User: The target is a cold-shock protein from Pseudomonadota: MPNGRVKWFNDLKGFGFIEPDGGGPDIFAHFSAIAMEGFKTLKEGARVSYEVNEGPKGLLATNIRTADASPVASSEAPPAA

The starting antibody Fv, numbered sequentially along each chain, is: VH: QVQLVQSGAEVKKPGSSVKVSCKASGGIFIKNDYSWVRQAPGQGLEWMGWIIAIADITNYAQKFQGRVIITADESSNTAYMELNSLKSEDTAVYYCAKDRNGGSGRRSRDSGDDDEIWGQGTMVTVSS VL: DIVLTQTPLSLPVSLGDQASISCRSSQSLLTSNRISLFHWYLQKPGQSPKLLIYKVSNRDSGVPDRFSGSGSGTDFTLKISRVEAEDLGVYFCSQELAYPDQTFGAGTKLELK

Predicted complex (target, then binder):
């Protein structure tokens, strides 16, 4: 999964861009692609992981997740089936 | 530095449509959002809507919902605003604007792409 | 809809004067946990509007430090410490907090006595 930092995000319009860690073009981020519960936004400078898809006019991020600043918020993931 | 150049003045009959163009240069067109604002003679400013160019996501003011269509064409670096079913009350100068990018601090955004830029305006006159 | 009420509507000045323009919002712009999206624009005669101050108090690129913005809640103020000829025109306040996007005040004309 690619990693990057949020370059900026406009909370009102619900979009922004991610700078990939490995370089290359900025990746478009829309609030609907954020894989978290609650109010879907990104903070400028936040570390994120995401998937990259080709959109009609550029690279789009999907399944965007922030780096959890509280890694002990859950014990462990349930065992795979 | 980003510049926005709009199409020329138009005179239209009631009931017709107008499509105003807004050509961007000096930046990365597709990464911006563009707003349309109008100003009737001697009046204040009235927001019409915006588009996020890369995603073709639009939002229109309620007053114009159903009459306005905002589009973006990356091949020509041009945003468009089409207003249908024109009335004399639609006589105004129509502006496009590239909204300011970035969050609250403007931290890593001192490039021209971060600035809010307005086109020169397009006069649309609706008369019989 | 959020209504912005500007006062005065006309502000005659002499060059070198201080000037103060007020904008009052019909709703508090402090109701969210987010940055206040309140701005000031200047429209000079025959020109398009230009952003001056964004998010209450931040000067836009190239705006002289004689311009300052302040306020909170429902009351906001733009001040010009020493008016110059290039400052003449119509000043608009605006807000972007309400959904859908942006509304504007009616404007304040800064003009020579």
């Amino acid at each position: 999964m690619p990693n990057g930092r949020v370059k900026w995000f406009n909370d009102l319009k619900g979009f922004g861009f991610i700078e990939p860690d490995g370089g290359g073009p900025d990746i478009f981020a829309h609030f609907s692609a954020i894989a978290m519960e609650g109010f879907k936004t990104l903070k400028e400078g936040a570390r994120v992981s995401y998937e990259v898809n080709e959109g009609p006019k550029g690279l789009l991020a999907t399944n965007i997740r922030t780096a959890d600043a509280s890694p002990v918020a859950s014990s462990e993931a349930p065992p795979a089936a | 530095q980003v510049q926005l150049v709009q199409s020329g003045a138009e005179v239209k009959k009631p009931g017709s449509s107008v499509k105003v163009s807004c050509k961007a240069s000096g930046g990365i067109f597709i990464k911006n959002d563009y707003s349309w604002v109008r100003q009737a003679p001697g009046q204040g400013l009235e927001w019409m809507g915006w588009i996020i160019a890369i995603a073709d996501i639009t939002n229109y003011a309620q007053k114009f919902q159903g009459r306005v269509i905002i589009t973006a064409d990356e091949s020509s670096n041009t945003a468009y605003m089409e207003l249908n079913s024109l009335k004399s009350e639609d006589t105004a100068v129509y502006y496009c604007a590239k909204d300011r990018n970035g969050g609250s601090g403007r931290r890593s955004r001192d490039s021209g792409d971060d600035d809010e830029i307005w086109g020169q305006g397009t006069m649309v006159t609706v008369s019989s | 809809d959020i209504v912005l009420t500007q006062t005065p509507l006309s502000l005659p000045v002499s060059l070198g004067d201080q000037a103060s323009i007020s904008c009052r919002s019909s709703q508090s712009l402090l109701t969210s946990n987010r940055i206040s999206l309140f701005h000031w624009y200047l429209q000079k005669p025959g020109q398009s509007p230009k952003l001056l101050i964004y998010k209450v108090s931040n000067r836009d690129s190239g705006v002289p430090d004689r311009f300052s913005g302040s306020g909170s809640g429902t009351d906001f103020t733009l001040k010009i410490s020493r008016v110059e000829a290039e400052d003449l025109g119509v000043y608009f306040c605006s807000q972007e907090l309400a959904y859908p996007d942006q509304t504007f005040g009616a404007g304040t004309k800064l003009e020579l006595k």

Expert: All structures and binding changes here are computed predictions, with no measurement to confirm them.

User: The first round makes heavy p.Ile54Thr and light p.Leu97Ile. What happens?

Expert: Predicted affinity falls. Heavy Ile54 lies against target Phe17, Phe28, Lys57 and Gly58, while light Leu97 only grazes target Leu12. The variant cannot be placed reliably, but a smaller, polar threonine plausibly suits that aromatic patch less well.

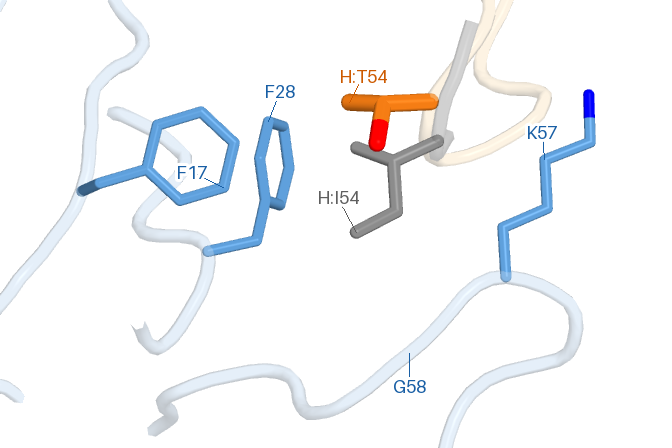
Heavy p.Ile54Thr beside target Phe17, Phe28, Lys57 and Gly58, with the old side chain gray, the new one orange and the target blue. The close-ups each come from a single predicted structure, whose polar contacts are dashed; the text follows the consensus of the predictions, so the two can differ.

User: What about heavy p.Ser35Arg, p.Asp56Phe and p.Gly103Arg?

Expert: The modelled interface deteriorates, again without a trustworthy pose. Phenylalanine cannot keep heavy Asp56's salt bridge to target Lys57, and long, positive arginines replace small residues near target Lys13 and Trp8. Any of these could be responsible.

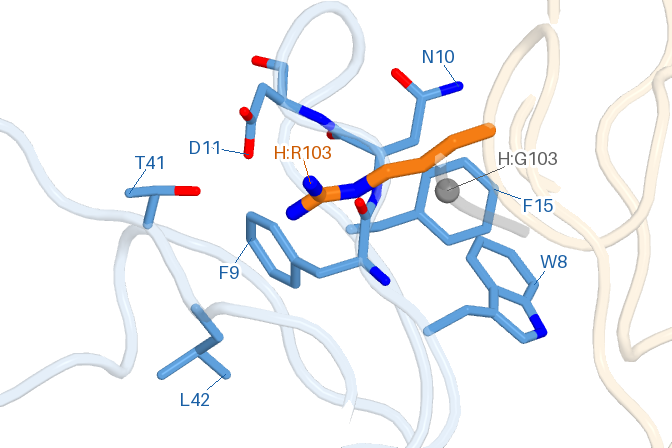
Heavy p.Gly103Arg, overlaid on the parent's pose, near target Trp8, Phe9, Asn10, Asp11 and Phe15.

User: And heavy p.Ile54Val with light p.Leu37Met?

Expert: Predicted affinity drops, and the binding mode is uncertain. Valine stays hydrophobic but is a carbon shorter, so it may cover target Phe17 and Phe28 less fully. Methionine could also disturb light Leu37's packing against target Leu12. The starting design remains the parent sequence.

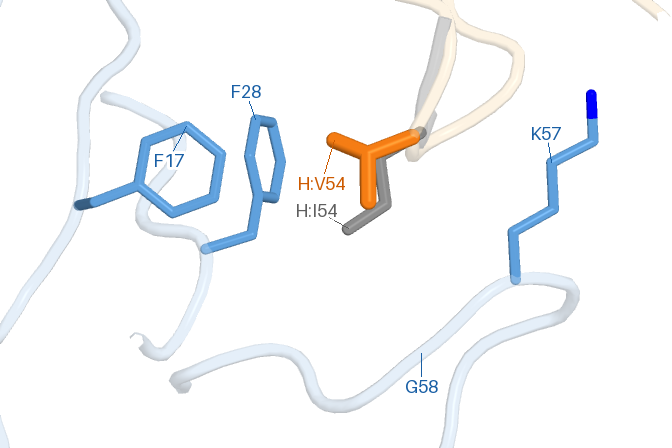
Heavy p.Ile54Val with target Phe17, Phe28, Lys57 and Gly58.

User: What do heavy p.Asp33Ser and p.Arg107Val do?

Expert: Predicted affinity rises sharply, and this becomes the parent sequence. Heavy Ser33 keeps the aspartate's contact with target Phe15 but gives up its packing and salt bridge with target Lys13. Heavy Arg107 only brushes target Glu44, whereas valine rests against target Lys7. Removing a charge beside an aromatic ring may help, as may removing a positive one near a lysine; the two effects cannot be separated.

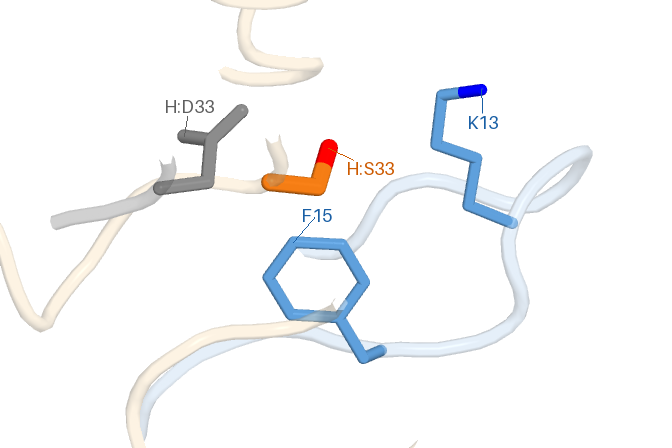
Heavy p.Asp33Ser with target Lys13 and Phe15.

User: Next are heavy p.Gly102Glu and p.Gly103Arg, with light p.Thr31Gln.

Expert: The modelled interface gets worse. Both heavy glycines lightly touch target Trp8. Arginine now packs against that ring, but the glutamate has no stable partner, the pose shifts, and heavy Asp110 loses its salt bridge to target Lys7. Light position 31 makes no lasting contact either way. CDR-H3 may depend on glycine's flexibility here.

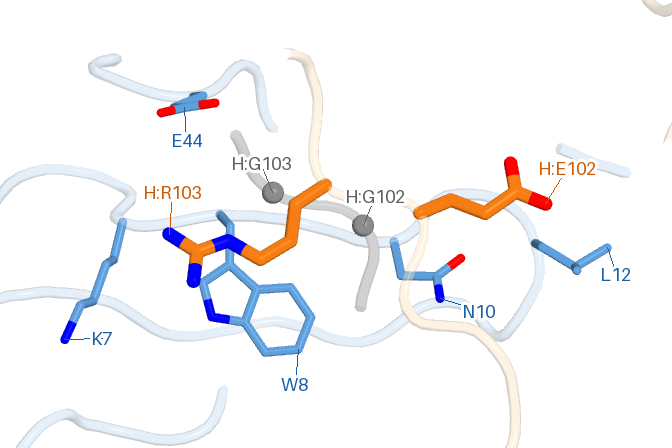
Heavy p.Gly102Glu and p.Gly103Arg with target Lys7, Trp8, Asn10, Leu12 and Glu44.

User: How do heavy p.Ile54Phe and p.Arg106Asn fare?

Expert: Predicted affinity rises, and both are carried forward. Heavy Phe54 retains the isoleucine's contacts and also reaches target Leu60, suggesting that a larger ring fills the aromatic patch better. Heavy Asn106, like the arginine, stays at the fringe near target Glu44. Heavy Arg109 also gains a salt bridge to that glutamate and a hydrogen bond to the target Lys7 backbone, so the benefit may be shared.

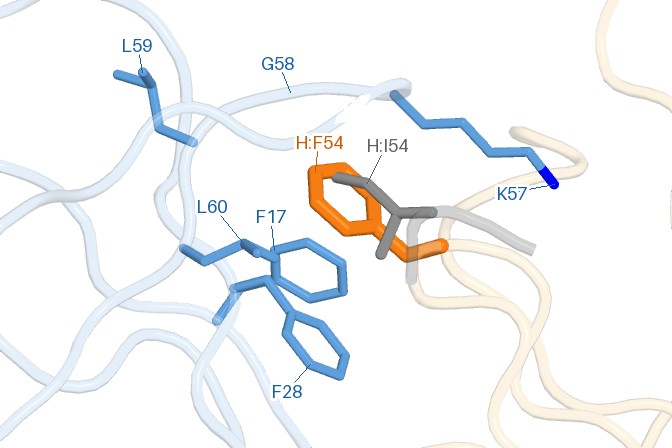
Heavy p.Ile54Phe among target Phe17, Phe28, Lys57, Gly58, Leu59 and Leu60.

User: What follows from heavy p.Trp50Asn and light p.Asn33Gly?

Expert: The modelled interface improves, giving a new parent sequence. The direct contacts do not explain why: heavy position 50 loses most of its packing on target Lys13, and light position 33 loses its faint touch on target Phe39. Elsewhere, heavy Ser104 gains a hydrogen bond to target Glu44 and light Lys55 meets target Leu12, while heavy Arg109's new bonds disappear. Removing the bulky tryptophan may let the loops settle differently.

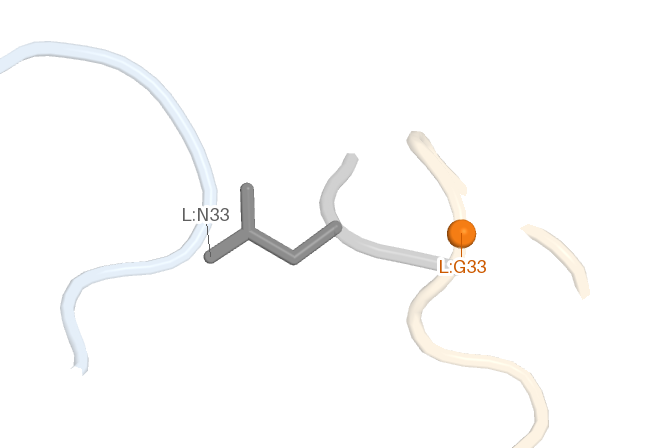
Light p.Asn33Gly, with the old binder overlaid on the new pose and no target residue near enough to draw.

User: And heavy p.Ile57Leu with light p.His39Asn?

Expert: Predicted affinity holds steady, so the parent sequence stays. Leucine covers target Phe28 and His30 as isoleucine does, fitting their similar size and chemistry. Light position 39 loses only a marginal contact with target Leu12. A new hydrogen bond from the heavy Gly102 backbone to target Asn10 may offset one lost between heavy Asn106 and target Glu44.

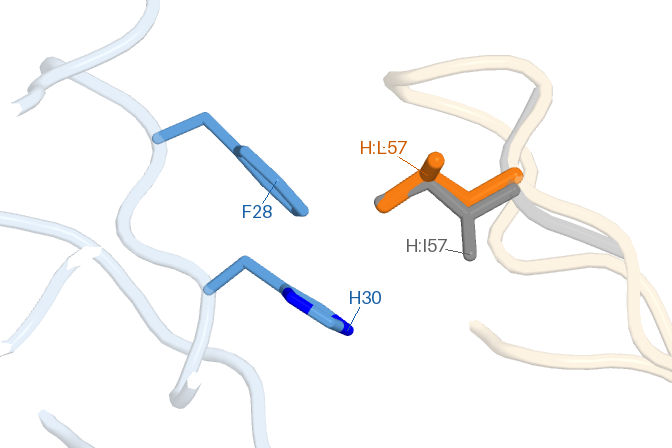
Heavy p.Ile57Leu against target Phe28 and His30.

User: What about heavy p.Ser33Gly and p.Asn106Leu, plus light p.Tyr99Ile?

Expert: The modelled interface deteriorates badly. Heavy Gly33 hardly reaches target Phe15, and leucine cannot make heavy Asn106's hydrogen bond to target Glu44. Light Tyr99 packs on target Lys13 and Phe31 and hydrogen-bonds to that lysine's backbone; isoleucine keeps only the Phe31 contact, adding a backbone bond to target Leu12. Heavy Asp110 also leaves target Trp8. The losses probably add up.

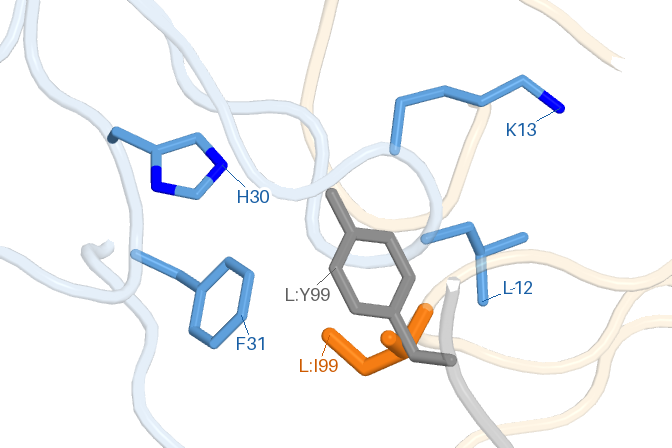
Light p.Tyr99Ile with target Leu12, Lys13, His30 and Phe31.

User: This round has heavy p.Gly105Arg with light p.Gly33Asn and p.Pro100Ser.

Expert: Predicted affinity goes up, and all three enter the parent sequence. The restored light Asn33 lies against target Phe39, and light Tyr99 spreads onto target Asp11, Leu12 and Gly14. Neither other position makes a steady contact before or after, though replacing the rigid proline may free the neighboring tyrosine. Since gains accompany both removing and restoring light Asn33, it is hard to credit that residue.

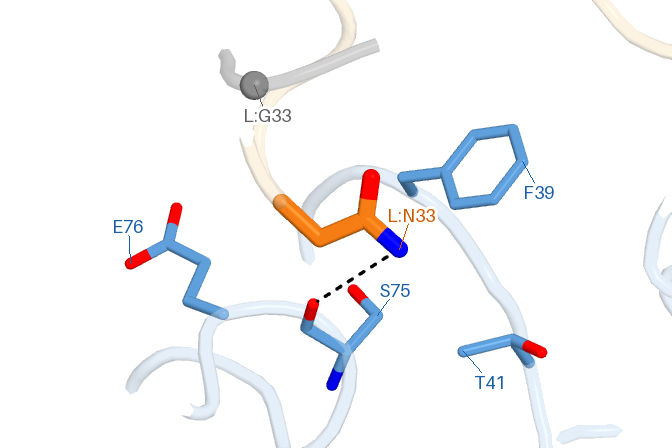
Light p.Gly33Asn near target Phe39, Thr41, Ser75 and Glu76.

User: What comes of heavy p.Ser33Ile and p.Asn101His?

Expert: Predicted affinity falls. Packing actually increases: heavy Ile33 reaches target Lys13 as well as Phe15, heavy His101 meets target Trp8 and Phe15, and heavy Asp56 touches target Pro56. However, heavy Asn101's hydrogen bond to target Asn10 is gone. That bond may matter more, or two larger side chains may crowd the same phenylalanine.

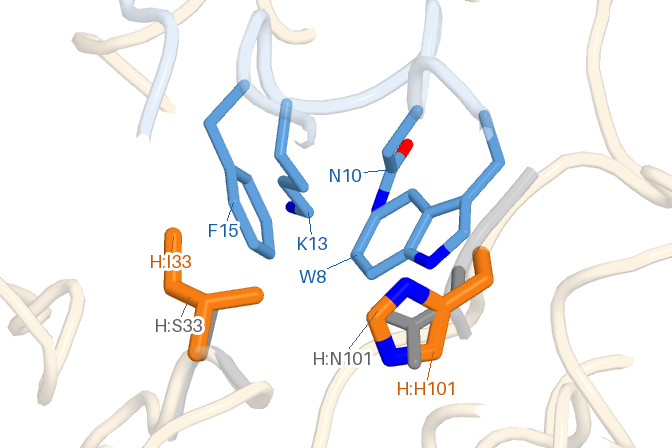
Heavy p.Ser33Ile and p.Asn101His with target Trp8, Asn10, Lys13 and Phe15.

User: And heavy p.Asp56Glu with light p.Leu37Gln?

Expert: The modelled interface is about as good as before, and neither is kept. The longer heavy Glu56 trades the salt bridge with target Lys57 for packing on target Pro56, while heavy Glu74 takes over the bridge. Light Gln37 turns glancing contacts into a hydrogen bond to the target Asp11 backbone and packing on target Leu12. These gains seem to be offset as heavy Ile30 and Ala53 let go of target Lys57, and heavy Asp99 loses its bridge to target Lys13.

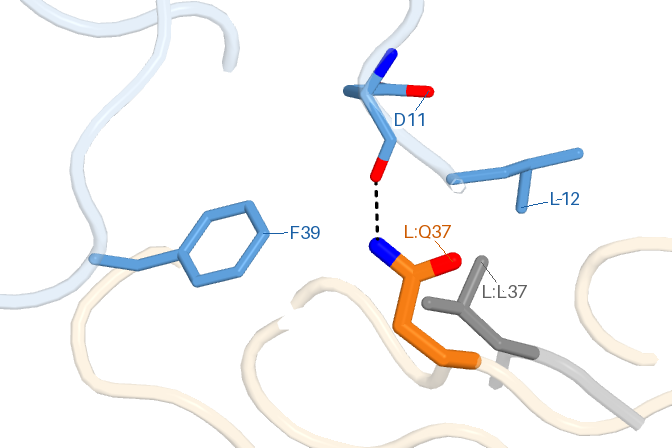
Light p.Leu37Gln with target Asp11, Leu12 and Phe39.

User: How about heavy p.Ser33His and p.Ile57Phe?

Expert: Predicted affinity falls steeply, and no dependable pose emerges. Rings replace the serine beside target Phe15 and the isoleucine against target Phe28 and His30. Crowding is plausible, but there are no reliable contacts to check it against.

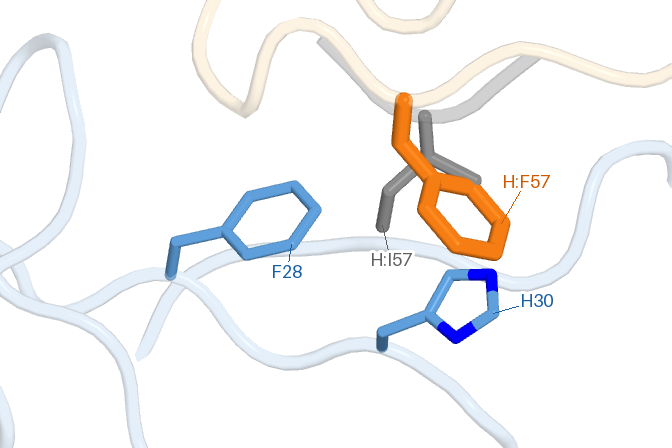
Heavy p.Ile57Phe, overlaid on the parent's pose, with target Phe28 and His30.

User: What happens with heavy p.Arg100Pro and light p.Asn33Gly and p.Leu37Asn?

Expert: Predicted affinity is essentially unchanged, and the parent sequence stands. Heavy position 100 bonds to target Asn10 through its backbone, which proline preserves, though the arginine's packing on target Leu12 goes. Light Asn37 now packs there, perhaps compensating, while light Gly33 only skims target Phe39. Heavy Ser104 and Asn106 lose their hydrogen bonds to target Glu44, so those may be dispensable.

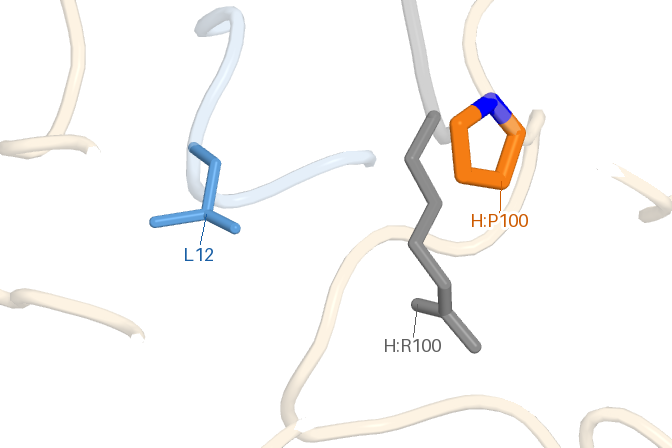
Heavy p.Arg100Pro beside target Leu12.

User: And heavy p.Lys31Phe with p.Phe54Ile?

Expert: The modelled interface becomes much worse. Heavy Phe31 keeps the lysine's contact with target Phe17 and removes a like charge near target Lys7, but forfeits the salt bridge to target Asp26. Heavy Ile54 holds target Phe17 and Phe28 while losing Lys57, Gly58 and Leu60. Heavy Ile30 and Glu74 also leave target Lys57. Both substitutions probably cost more than scattered new contacts elsewhere recover.

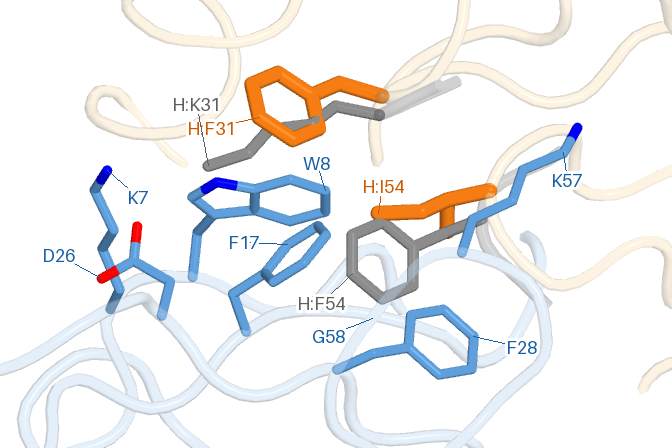
Heavy p.Lys31Phe and p.Phe54Ile with target Lys7, Trp8, Phe17, Asp26, Phe28, Lys57 and Gly58.

User: Which design is best overall?

Expert: The parent sequence from round ten, with a confidently modelled interface and far higher predicted affinity than the start. It carries heavy p.Asp33Ser, p.Trp50Asn, p.Ile54Phe, p.Gly105Arg, p.Arg106Asn and p.Arg107Val, plus light p.Pro100Ser.

Its sequence is: VH: QVQLVQSGAEVKKPGSSVKVSCKASGGIFIKNSYSWVRQAPGQGLEWMGNIIAFADITNYAQKFQGRVIITADESSNTAYMELNSLKSEDTAVYYCAKDRNGGSRNVSRDSGDDDEIWGQGTMVTVSS VL: DIVLTQTPLSLPVSLGDQASISCRSSQSLLTSNRISLFHWYLQKPGQSPKLLIYKVSNRDSGVPDRFSGSGSGTDFTLKISRVEAEDLGVYFCSQELAYSDQTFGAGTKLELK

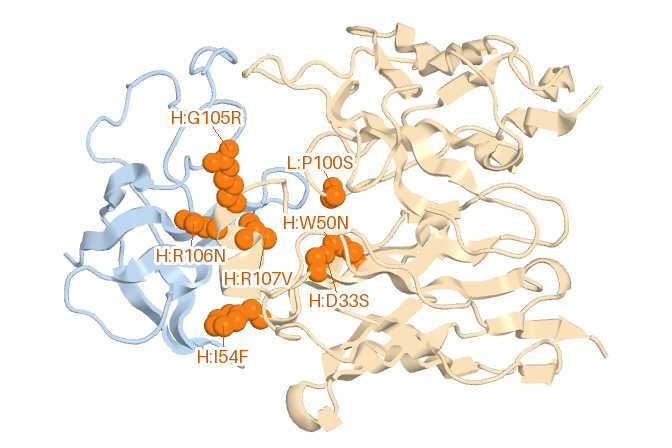
The final complex, with the target pale blue, the binder pale orange and side chains that differ from the start as orange spheres.

User: What does this target want from a binder?

Expert: Substitutions always come in groups here, so each preference is an inference. The predictions favor hydrophobic cover for target Phe15, Phe17 and Phe28: phenylalanine at heavy 54, isoleucine at heavy 52, and isoleucine or leucine at heavy 57, with a small, neutral serine at heavy 33. Light Tyr99 supplies a broad aromatic surface against target residues 11 to 14, Phe31 and Phe39.

Around these, they favor complementary charges: heavy Lys31 for target Asp26, heavy Asp110 for target Lys7, and an acidic partner such as heavy Asp56 for target Lys57. Heavy Asn101 adds a hydrogen bond to target Asn10, and heavy Val107 rests on target Trp8.

They argue against shrinking heavy 54, placing glycine or bulky residues at heavy 33, putting a ring at heavy 57, or replacing heavy Gly102 and Gly103 with charged residues.